# Swapping side chains on a nanobody against a bacterial cysteine synthase family protein

The target is a bacterial PLP-dependent cysteine synthase family protein.

Target sequence: MPLVTRVTDLIGRTPLFELAATSTGTRLLLKLEQFNPTGAAKIRMAREMVLDAERRGLLASGGHIIESTSGNTGLGLAVVAAERGYRFTAVVDHHACKDKLRAMRAMGAELVYVADDGDDNLATTAREDHAEAMAAARPDAYFTEQHNNDANAVGYYAVAEELLEDVERVDI

Starting nanobody, numbered sequentially rather than by an antibody scheme: EVQLVESGGGLVQAGESLRLSCAASGSVSSNRARGWYRQPPGKQREGVAAISSSGTALYAESVKGRFAISKANAKNTVYLQMNSLRPEDTAVYYCKVYLRGVHYWGQGTQVTVSS

A model of the two together, with the target as the first chain:
Amino acid sequence: MPLVTRVTDLIGRTPLFELAATSTGTRLLLKLEQFNPTGAAKIRMAREMVLDAERRGLLASGGHIIESTSGNTGLGLAVVAAERGYRFTAVVDHHACKDKLRAMRAMGAELVYVADDGDDNLATTAREDHAEAMAAARPDAYFTEQHNNDANAVGYYAVAEELLEDVERVDI
Amino acid sequence: EVQLVESGGGLVQAGESLRLSCAASGSVSSNRARGWYRQPPGKQREGVAAISSSGTALYAESVKGRFAISKANAKNTVYLQMNSLRPEDTAVYYCKVYLRGVHYWGQGTQVTVSS
Repeated sequence: MPLVTRVTDLIGRTPLFELAATSTGTRLLLKLEQFNPTGAAKIRMAREMVLDAERRGLLASGGHIIESTSGNTGLGLAVVAAERGYRFTAVVDHHACKDKLRAMRAMGAELVYVADDGDDNLATTAREDHAEAMAAARPDAYFTEQHNNDANAVGYYAVAEELLEDVERVDI
Repeated sequence: EVQLVESGGGLVQAGESLRLSCAASGSVSSNRARGWYRQPPGKQREGVAAISSSGTALYAESVKGRFAISKANAKNTVYLQMNSLRPEDTAVYYCKVYLRGVHYWGQGTQVTVSS
């Protein structure tokens, strides 16, 4: 097994597991995305959003990544930011899973809490609004805007490539 | 293209008030997030206040309770009301827009607060 020196080198190439096959040859296959660092597929898109920003010159060395997130995107961005030397702020509310918030903090993320009024739509809008204001307030900021970033979809292209490659090998 | 023009700077005495304006023109919507920065003499540029597209305001700790950011969408203009000014507020004040990952800066306006 090769020595790995970066956690992000472990992203992707997740196992394809055959759960069942019928007598007619129909197969049920599971792409096991829980094998990514952080335990979710979201780190694929988190890495791609950061790499895209770097390629476009929107994220300077030692820059500051901001995202409205209390979930797996935040975990993914925290890992990528720590590895690549960026500051990361997650704008969250108190609906977030405490274990995920602790994990983000442990990886060096700053957590900024916004008002929790109990309405999911209002809470999401408040977090995104706060993140937008923070990007305006900081000269080195890049707000990834996960729901408005084309790099999100690009981060998942490798899933399709892995599936095609793995299905071809199994059929042979 | 984004053009930002600050105005309203000047010389005032400590304890007085001043209002800065930043008019935006070009392809920027009046509902985009805006910020005010300042560069004190011999120091790095620092954030002062920001206002989101929906009107949420953020402030540096050093100006909370004294400064207020607001906007007039019809005029595509953002304001910084600076009350209870202190000599340490002396700086060149810059307006900024954040738009799709890019930071656009105004040319700056001088604020000098004498004791």

Every structure and binding change here comes from a prediction model, and none is measured.

## Round 1: Ser52Tyr, Leu58Glu, Tyr98Val

Think of these swaps as a large predicted downgrade to binding. The variant has no reliable pose. Originally, Ser52 in CDR2 hydrogen-bonds to target Asp129, binder Leu58 rests on target Ala133 and Met134, and Tyr98 in CDR3 reaches target Ala135 and Phe143. Crowding, a charge on a greasy patch or lost reach could each be responsible.

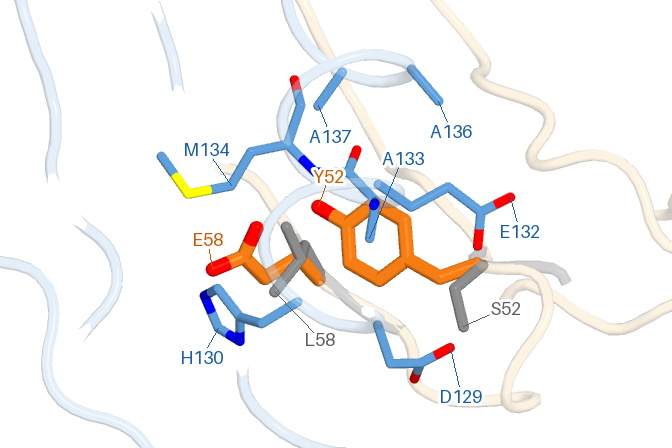
Ser52Tyr and Leu58Glu, laid onto the earlier pose near target Asp129, Ala133 and Met134, with old side chains gray, new ones orange and target residues blue. Dashes in these pictures mark polar contacts in a single prediction; only those that persist from model to model count as bonds in the text.

## Round 2: Arg32Lys, Val102Arg

The computed verdict on this pair is beneficial. Val102 in CDR3 only grazes target Leu58, whereas arginine packs against it and hydrogen-bonds to the backbone of target Arg56. Position 32 in CDR1 makes no lasting contact either way, so the long, bond-donating Arg102 is the likelier contributor, though it is not tested alone. Both swaps carry forward.

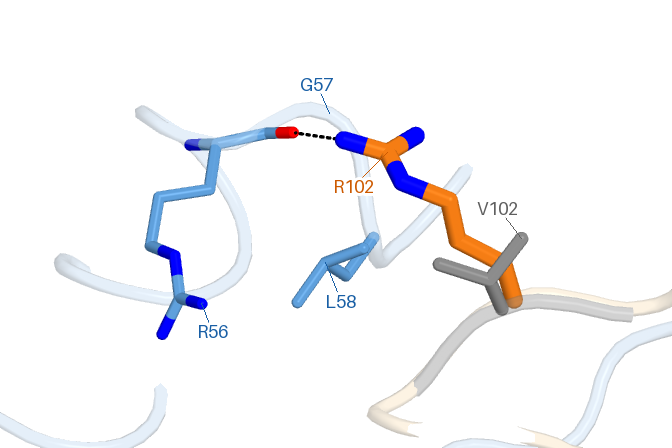
Val102Arg beside target Arg56, Gly57 and Leu58.

## Round 3: Thr56Arg, Leu58Ile, Arg102Lys

This variant's affinity is estimated to be far lower than that of the running best. In CDR2, the new arginine lies against target Asp129 and His130, while the isoleucine trades target His130 for Ala137. Lys102 keeps its packing but loses the bond to target Arg56. Binder Ser52 and His103 also shed contacts, so the damage may be spread out.

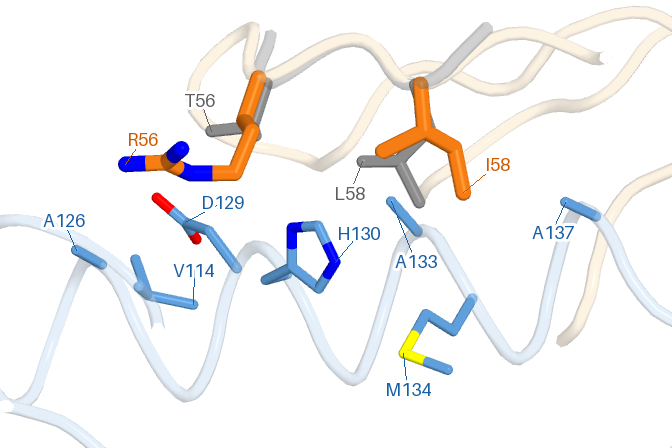
Leu58Ile and Thr56Arg near target Asp129, His130, Ala133, Met134 and Ala137.

## Round 4: Ser54Gly

With Ser54Gly, predicted binding comes out stronger than for the running best. Serine hydrogen-bonds to target Asp129 through its side chain. Glycine does so through its backbone, and binder Thr56 adds a backbone bond to the same residue. Glycine's flexibility probably lets this CDR2 turn aim its amide groups at the carboxylate. The swap stays.

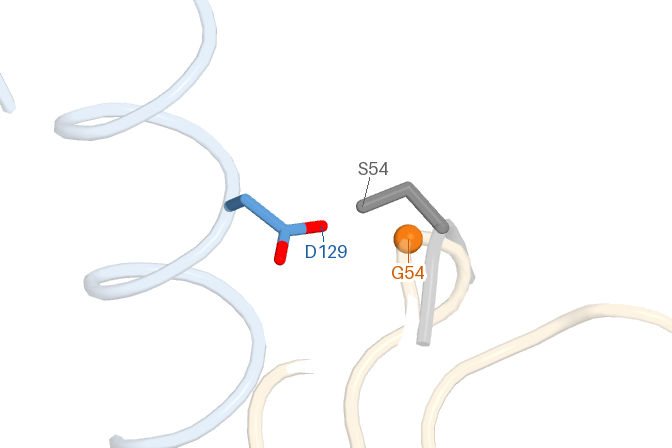
Ser54Gly next to target Asp129.

## Round 5: Ser52Gly, Tyr98Phe, Gly101Ser

Think of this trio as a major downgrade to predicted binding. The model cannot place the variant with confidence. Gly52 has no side chain to meet target Asp129, Glu132 and Ala133, and Phe98 lacks the hydroxyl that bonds to the backbone of target Phe143. Ser101 might also reshape CDR3, where glycine only brushes the target.

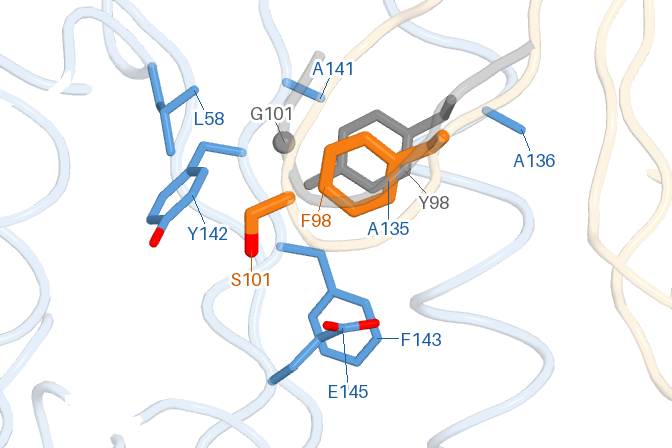
Tyr98Phe and Gly101Ser near target Leu58, Ala135, Tyr142 and Phe143.

## Round 6: Ser53Arg, Gly54His, Thr56Val

The predicted verdict on these CDR2 swaps is detrimental. Arg53 replaces serine's side-chain hydrogen bond to target Glu132 with a salt bridge, and His54 adds contacts with target Asp129. However, Val56 loses threonine's hydrogen bonds to that aspartate, and binder Ser52 slips off target Glu132. The new exposed contacts apparently do not repay the disruption to the turn.

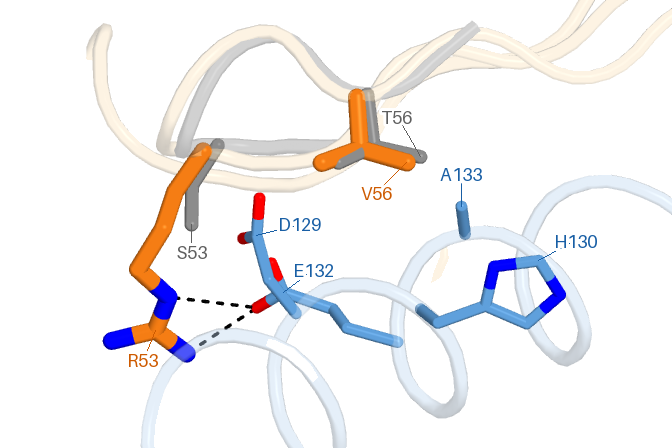
Thr56Val and Ser53Arg near target Asp129, His130 and Glu132.

## Round 7: Ala50Leu

The Ala50Leu variant's affinity is estimated to be much lower than that of the running best. Ala50 in CDR2 fits against target Ala136 and Ala137, while leucine shifts to Ala133 and Ala136. The binder's framework Tyr37 loses its packing on target Ala137 and Pro139 and its bond to the Arg138 backbone. Although Tyr98 and His103 of the binder gain contact with target Ala136, leucine seems to act as a wedge against this flat stretch of helix.

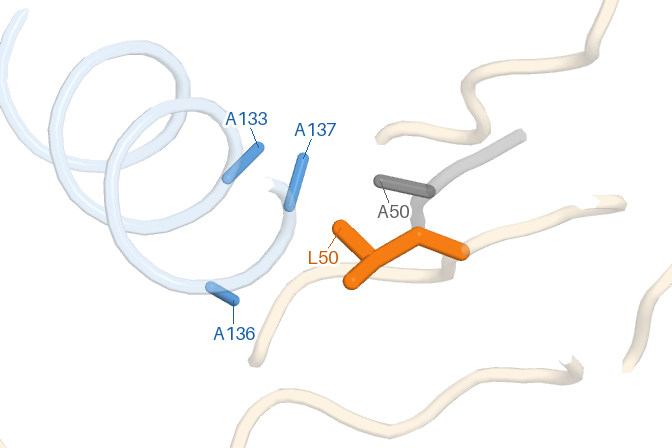
Ala50Leu facing target Ala133, Ala136 and Ala137.

## Round 8: Leu58Asn, Lys96Gln, His103Trp

With these swaps, modelled binding comes out far weaker than for the running best. No dependable pose emerges. Lys96 in CDR3 normally bonds to the backbone of target Ala135, Ala136 and Arg138, where carbonyls at the helix end should welcome a positive charge. Glutamine is neutral, asparagine makes binder position 58 polar, and tryptophan may crowd the spot where His103 meets target Pro139 and Ala141.

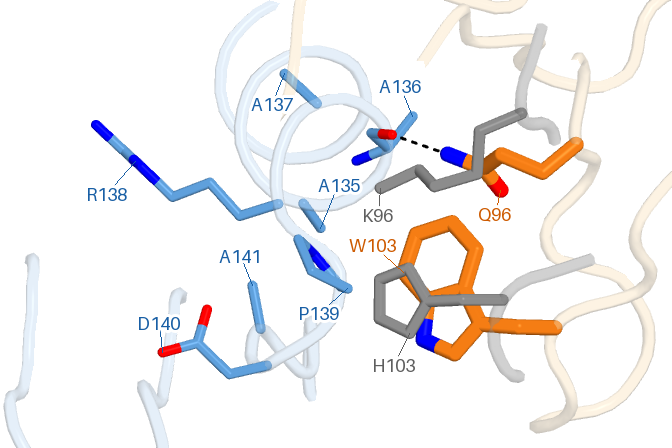
His103Trp and Lys96Gln near target Ala135, Ala136, Arg138, Pro139 and Ala141.

## Round 9: Val28Thr, Arg34Tyr, Ser52Ala

Think of this set as a predicted upgrade to binding. In CDR1, position 28 stays clear of the target and position 34 only skims target Ala136, before and after. Ala52 gives up serine's hydrogen bond to target Asp129 but keeps its packing. Binder Gly55 gains a backbone bond to that aspartate and Tyr98 settles onto target Ala136, while binder His103 loses some contact. The contacts do not single out a cause, and all three swaps carry forward.

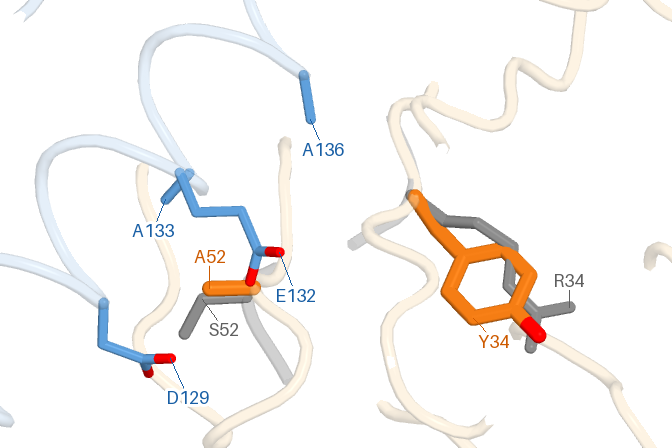
Ser52Ala and Arg34Tyr with target Asp129, Glu132, Ala133 and Ala136.

## Round 10: Ala52Ser, Gly55Asn

The computed verdict here is inconsequential. Ser52 regains its hydrogen bond to target Asp129, while Asn55 loses the backbone bond that glycine makes there. The effects may cancel, or both may be small. The running best keeps Ala52 and Gly55.

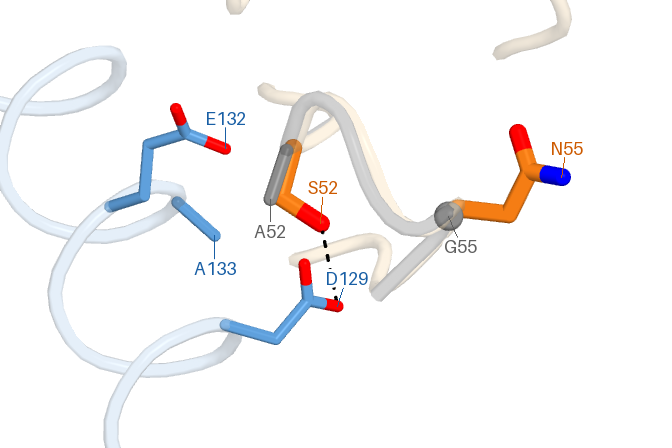
Ala52Ser and Gly55Asn near target Asp129, Glu132 and Ala133.

## Round 11: Ala50Arg, Leu58Val, Tyr98Ser

This variant's affinity is estimated to fall far below that of the running best. Its pose is too uncertain to read contacts from. Arginine brings bulk and charge to a position where leucine already fares poorly. Val58 and Ser98 shorten binder side chains that cover target Ala133 through Ala136, so all three are plausible liabilities.

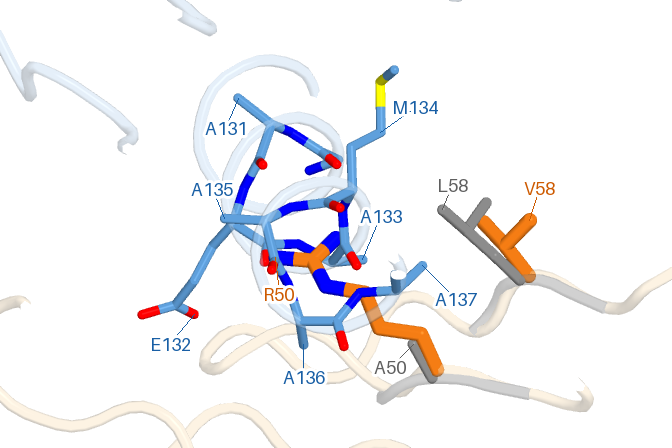
Ala50Arg and Leu58Val, laid onto the earlier pose beside target Ala133, Met134, Ala136 and Ala137.

## Round 12: Asn31Gln, Ala33Leu, Thr56Glu

With this combination, predicted binding comes out weaker than for the running best. In CDR1, Gln31 remains peripheral and Leu33 packs on target Glu132 as alanine does. Glu56 gains hydrogen bonds to target His130, but the backbone bonds from binder positions 54 to 56 to target Asp129 all disappear. An acid beside that aspartate may push the turn away.

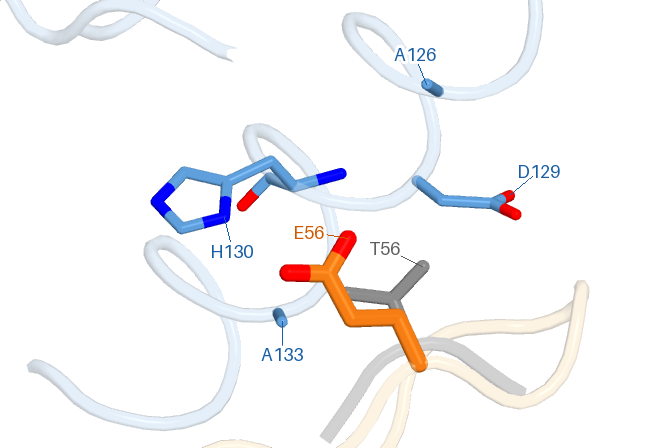
Thr56Glu near target Asp129, His130 and Ala133.

## Round 13: Asn31Pro, Gly35Lys

Think of these CDR1 swaps as a steep downgrade in computed binding. The model finds no convincing pose. Asn31 and Gly35 make only glancing contact, with target Glu132 and Ala136 respectively, so lost contacts explain little. Proline may distort the loop, or lysine may not fit where glycine faces the helix.

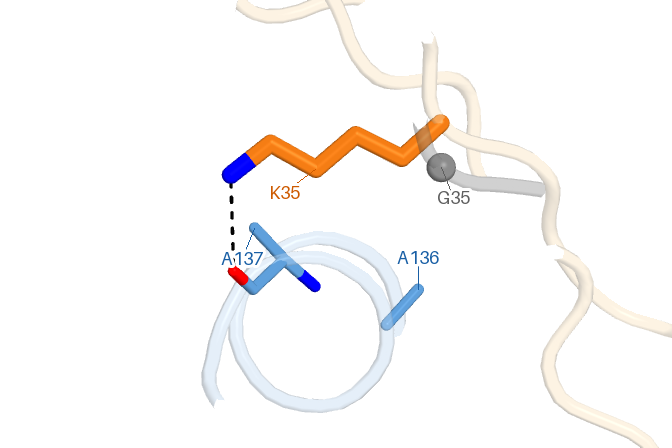
Gly35Lys opposite target Ala136 and Ala137.

## Round 14: Tyr98Gln

The predicted verdict on Tyr98Gln is detrimental. Tyrosine lies across target Ala135 and Ala136 and bonds to the Phe143 backbone. Glutamine still touches target Ala135 but bonds to the Ala136 backbone instead, and binder His103 comes off target Pro139. Glutamine seems to lack the breadth and reach to link the target's helix and strand.

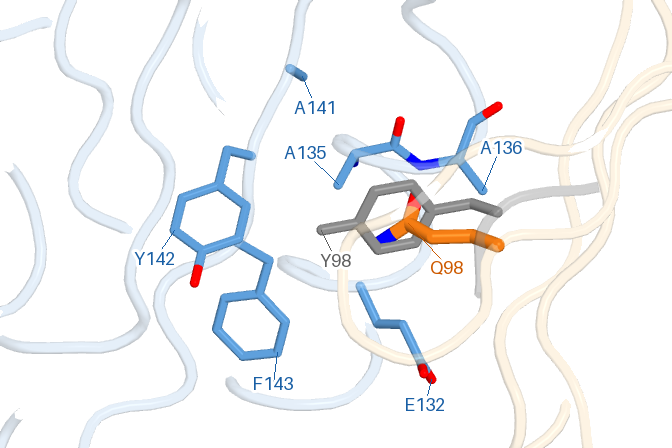
Tyr98Gln near target Ala135, Ala136 and Phe143.

## Round 15: Ala52Tyr, Ser53Asn

The pair's affinity is estimated to be well below that of the running best, by a large margin. No trustworthy pose results. Ala52 nestles among target Asp129, Glu132 and Ala133, and Ser53 bonds to that glutamate. Tyr52 also accompanies a lost pose in round 1, which suggests the ring is too big, although it never appears alone.

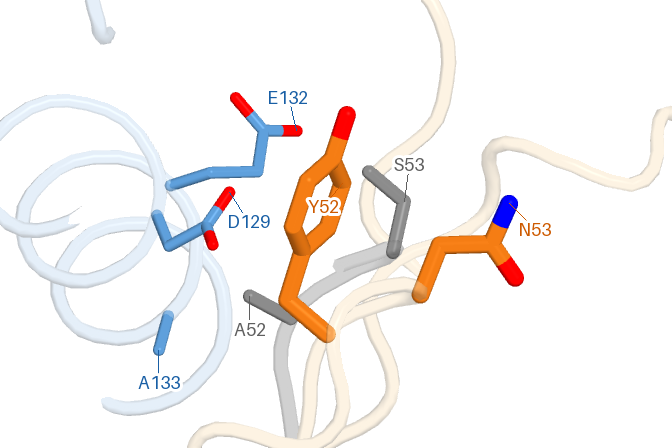
Ala52Tyr and Ser53Asn against target Asp129, Glu132 and Ala133.

## Round 16: Ala52Thr, Gly54Ser

With these swaps, modelled binding comes out much weaker than for the running best. Both new hydroxyls hydrogen-bond to target Asp129, yet binder positions 54 to 56 lose their backbone bonds to it. This echoes round 4 and suggests that the turn's shape matters more than extra side-chain donors. Threonine's branch may add crowding.

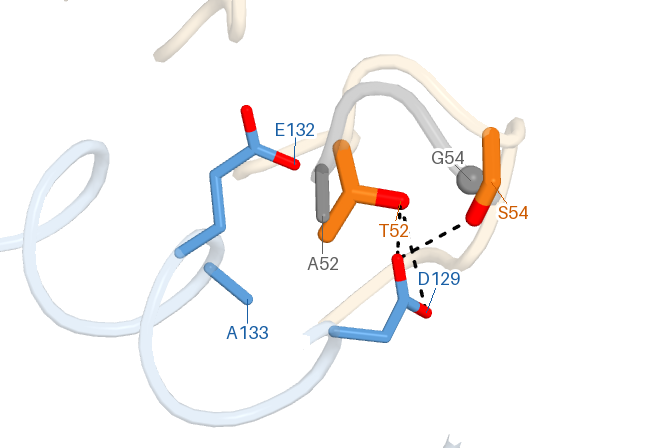
Ala52Thr and Gly54Ser beside target Asp129, Glu132 and Ala133.

## Round 17: Tyr98Lys

Think of Tyr98Lys as a large downgrade to expected binding. Lysine forms a salt bridge with target Glu145 but abandons tyrosine's contacts with target Ala135, Ala136 and Phe143. Binder Lys96 loses part of its hold on the helix end, and Arg102 lifts off target Leu58. The charge pair apparently cannot replace a ring that also helps seat the rest of CDR3.

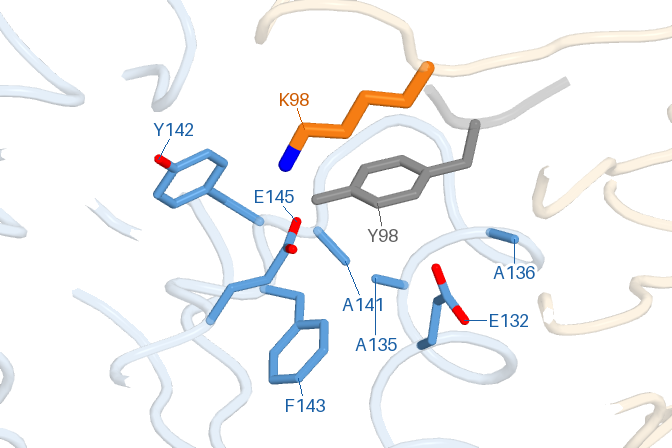
Tyr98Lys near target Ala135, Ala136, Phe143 and Glu145.

## The resulting design

The overall best comes from round 9 and carries Val28Thr, Arg32Lys, Arg34Tyr, Ser52Ala, Ser54Gly and Val102Arg. It is predicted to bind far better than the starting nanobody, with a confidently modelled interface.

Final sequence: EVQLVESGGGLVQAGESLRLSCAASGSTSSNKAYGWYRQPPGKQREGVAAIASGGTALYAESVKGRFAISKANAKNTVYLQMNSLRPEDTAVYYCKVYLRGRHYWGQGTQVTVSS

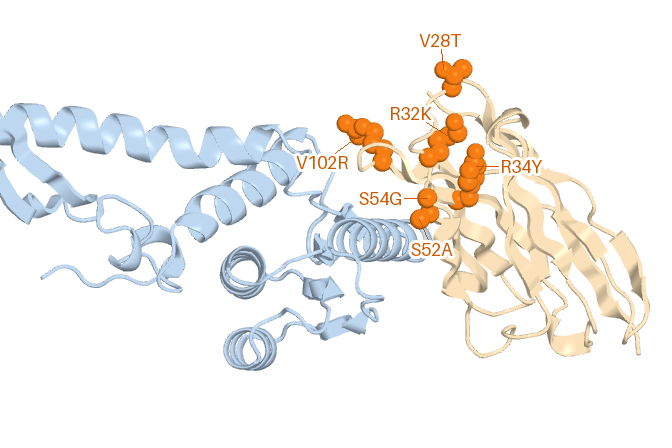
The whole final complex, with the target pale blue, the binder pale orange and side chains that differ from the start as orange spheres.

## What this target wants from a binder

Along the target's alanine-rich helix, the predictions favor a close fit: alanine at binder position 50, alanine or serine at 52, and leucine at 58 over target Ala133 and Met134. For the helix's acidic residues, they favor a compact CDR2 turn, with Ser53 bonding to target Glu132 and Gly54, Gly55 and Thr56 offering backbone amides to target Asp129.

Beyond the helix, the favored design mostly grips exposed target backbone. Binder Tyr37 and Lys96 hold the helix end, Tyr98 reaches target Phe143, His103 meets target Ala141, and Arg102 extends to target Arg56. Binder Tyr37, His103 and Trp105 also pack around target Pro139.

Single swaps give the firmest support for Ala50, Gly54 and Tyr98, while the other preferences rest on grouped swaps or modelled contacts. The predictions argue against bulk at binder positions 50 and 52, replacing Tyr98, and adding salt bridges or side-chain hydrogen bonds at the cost of existing backbone bonds.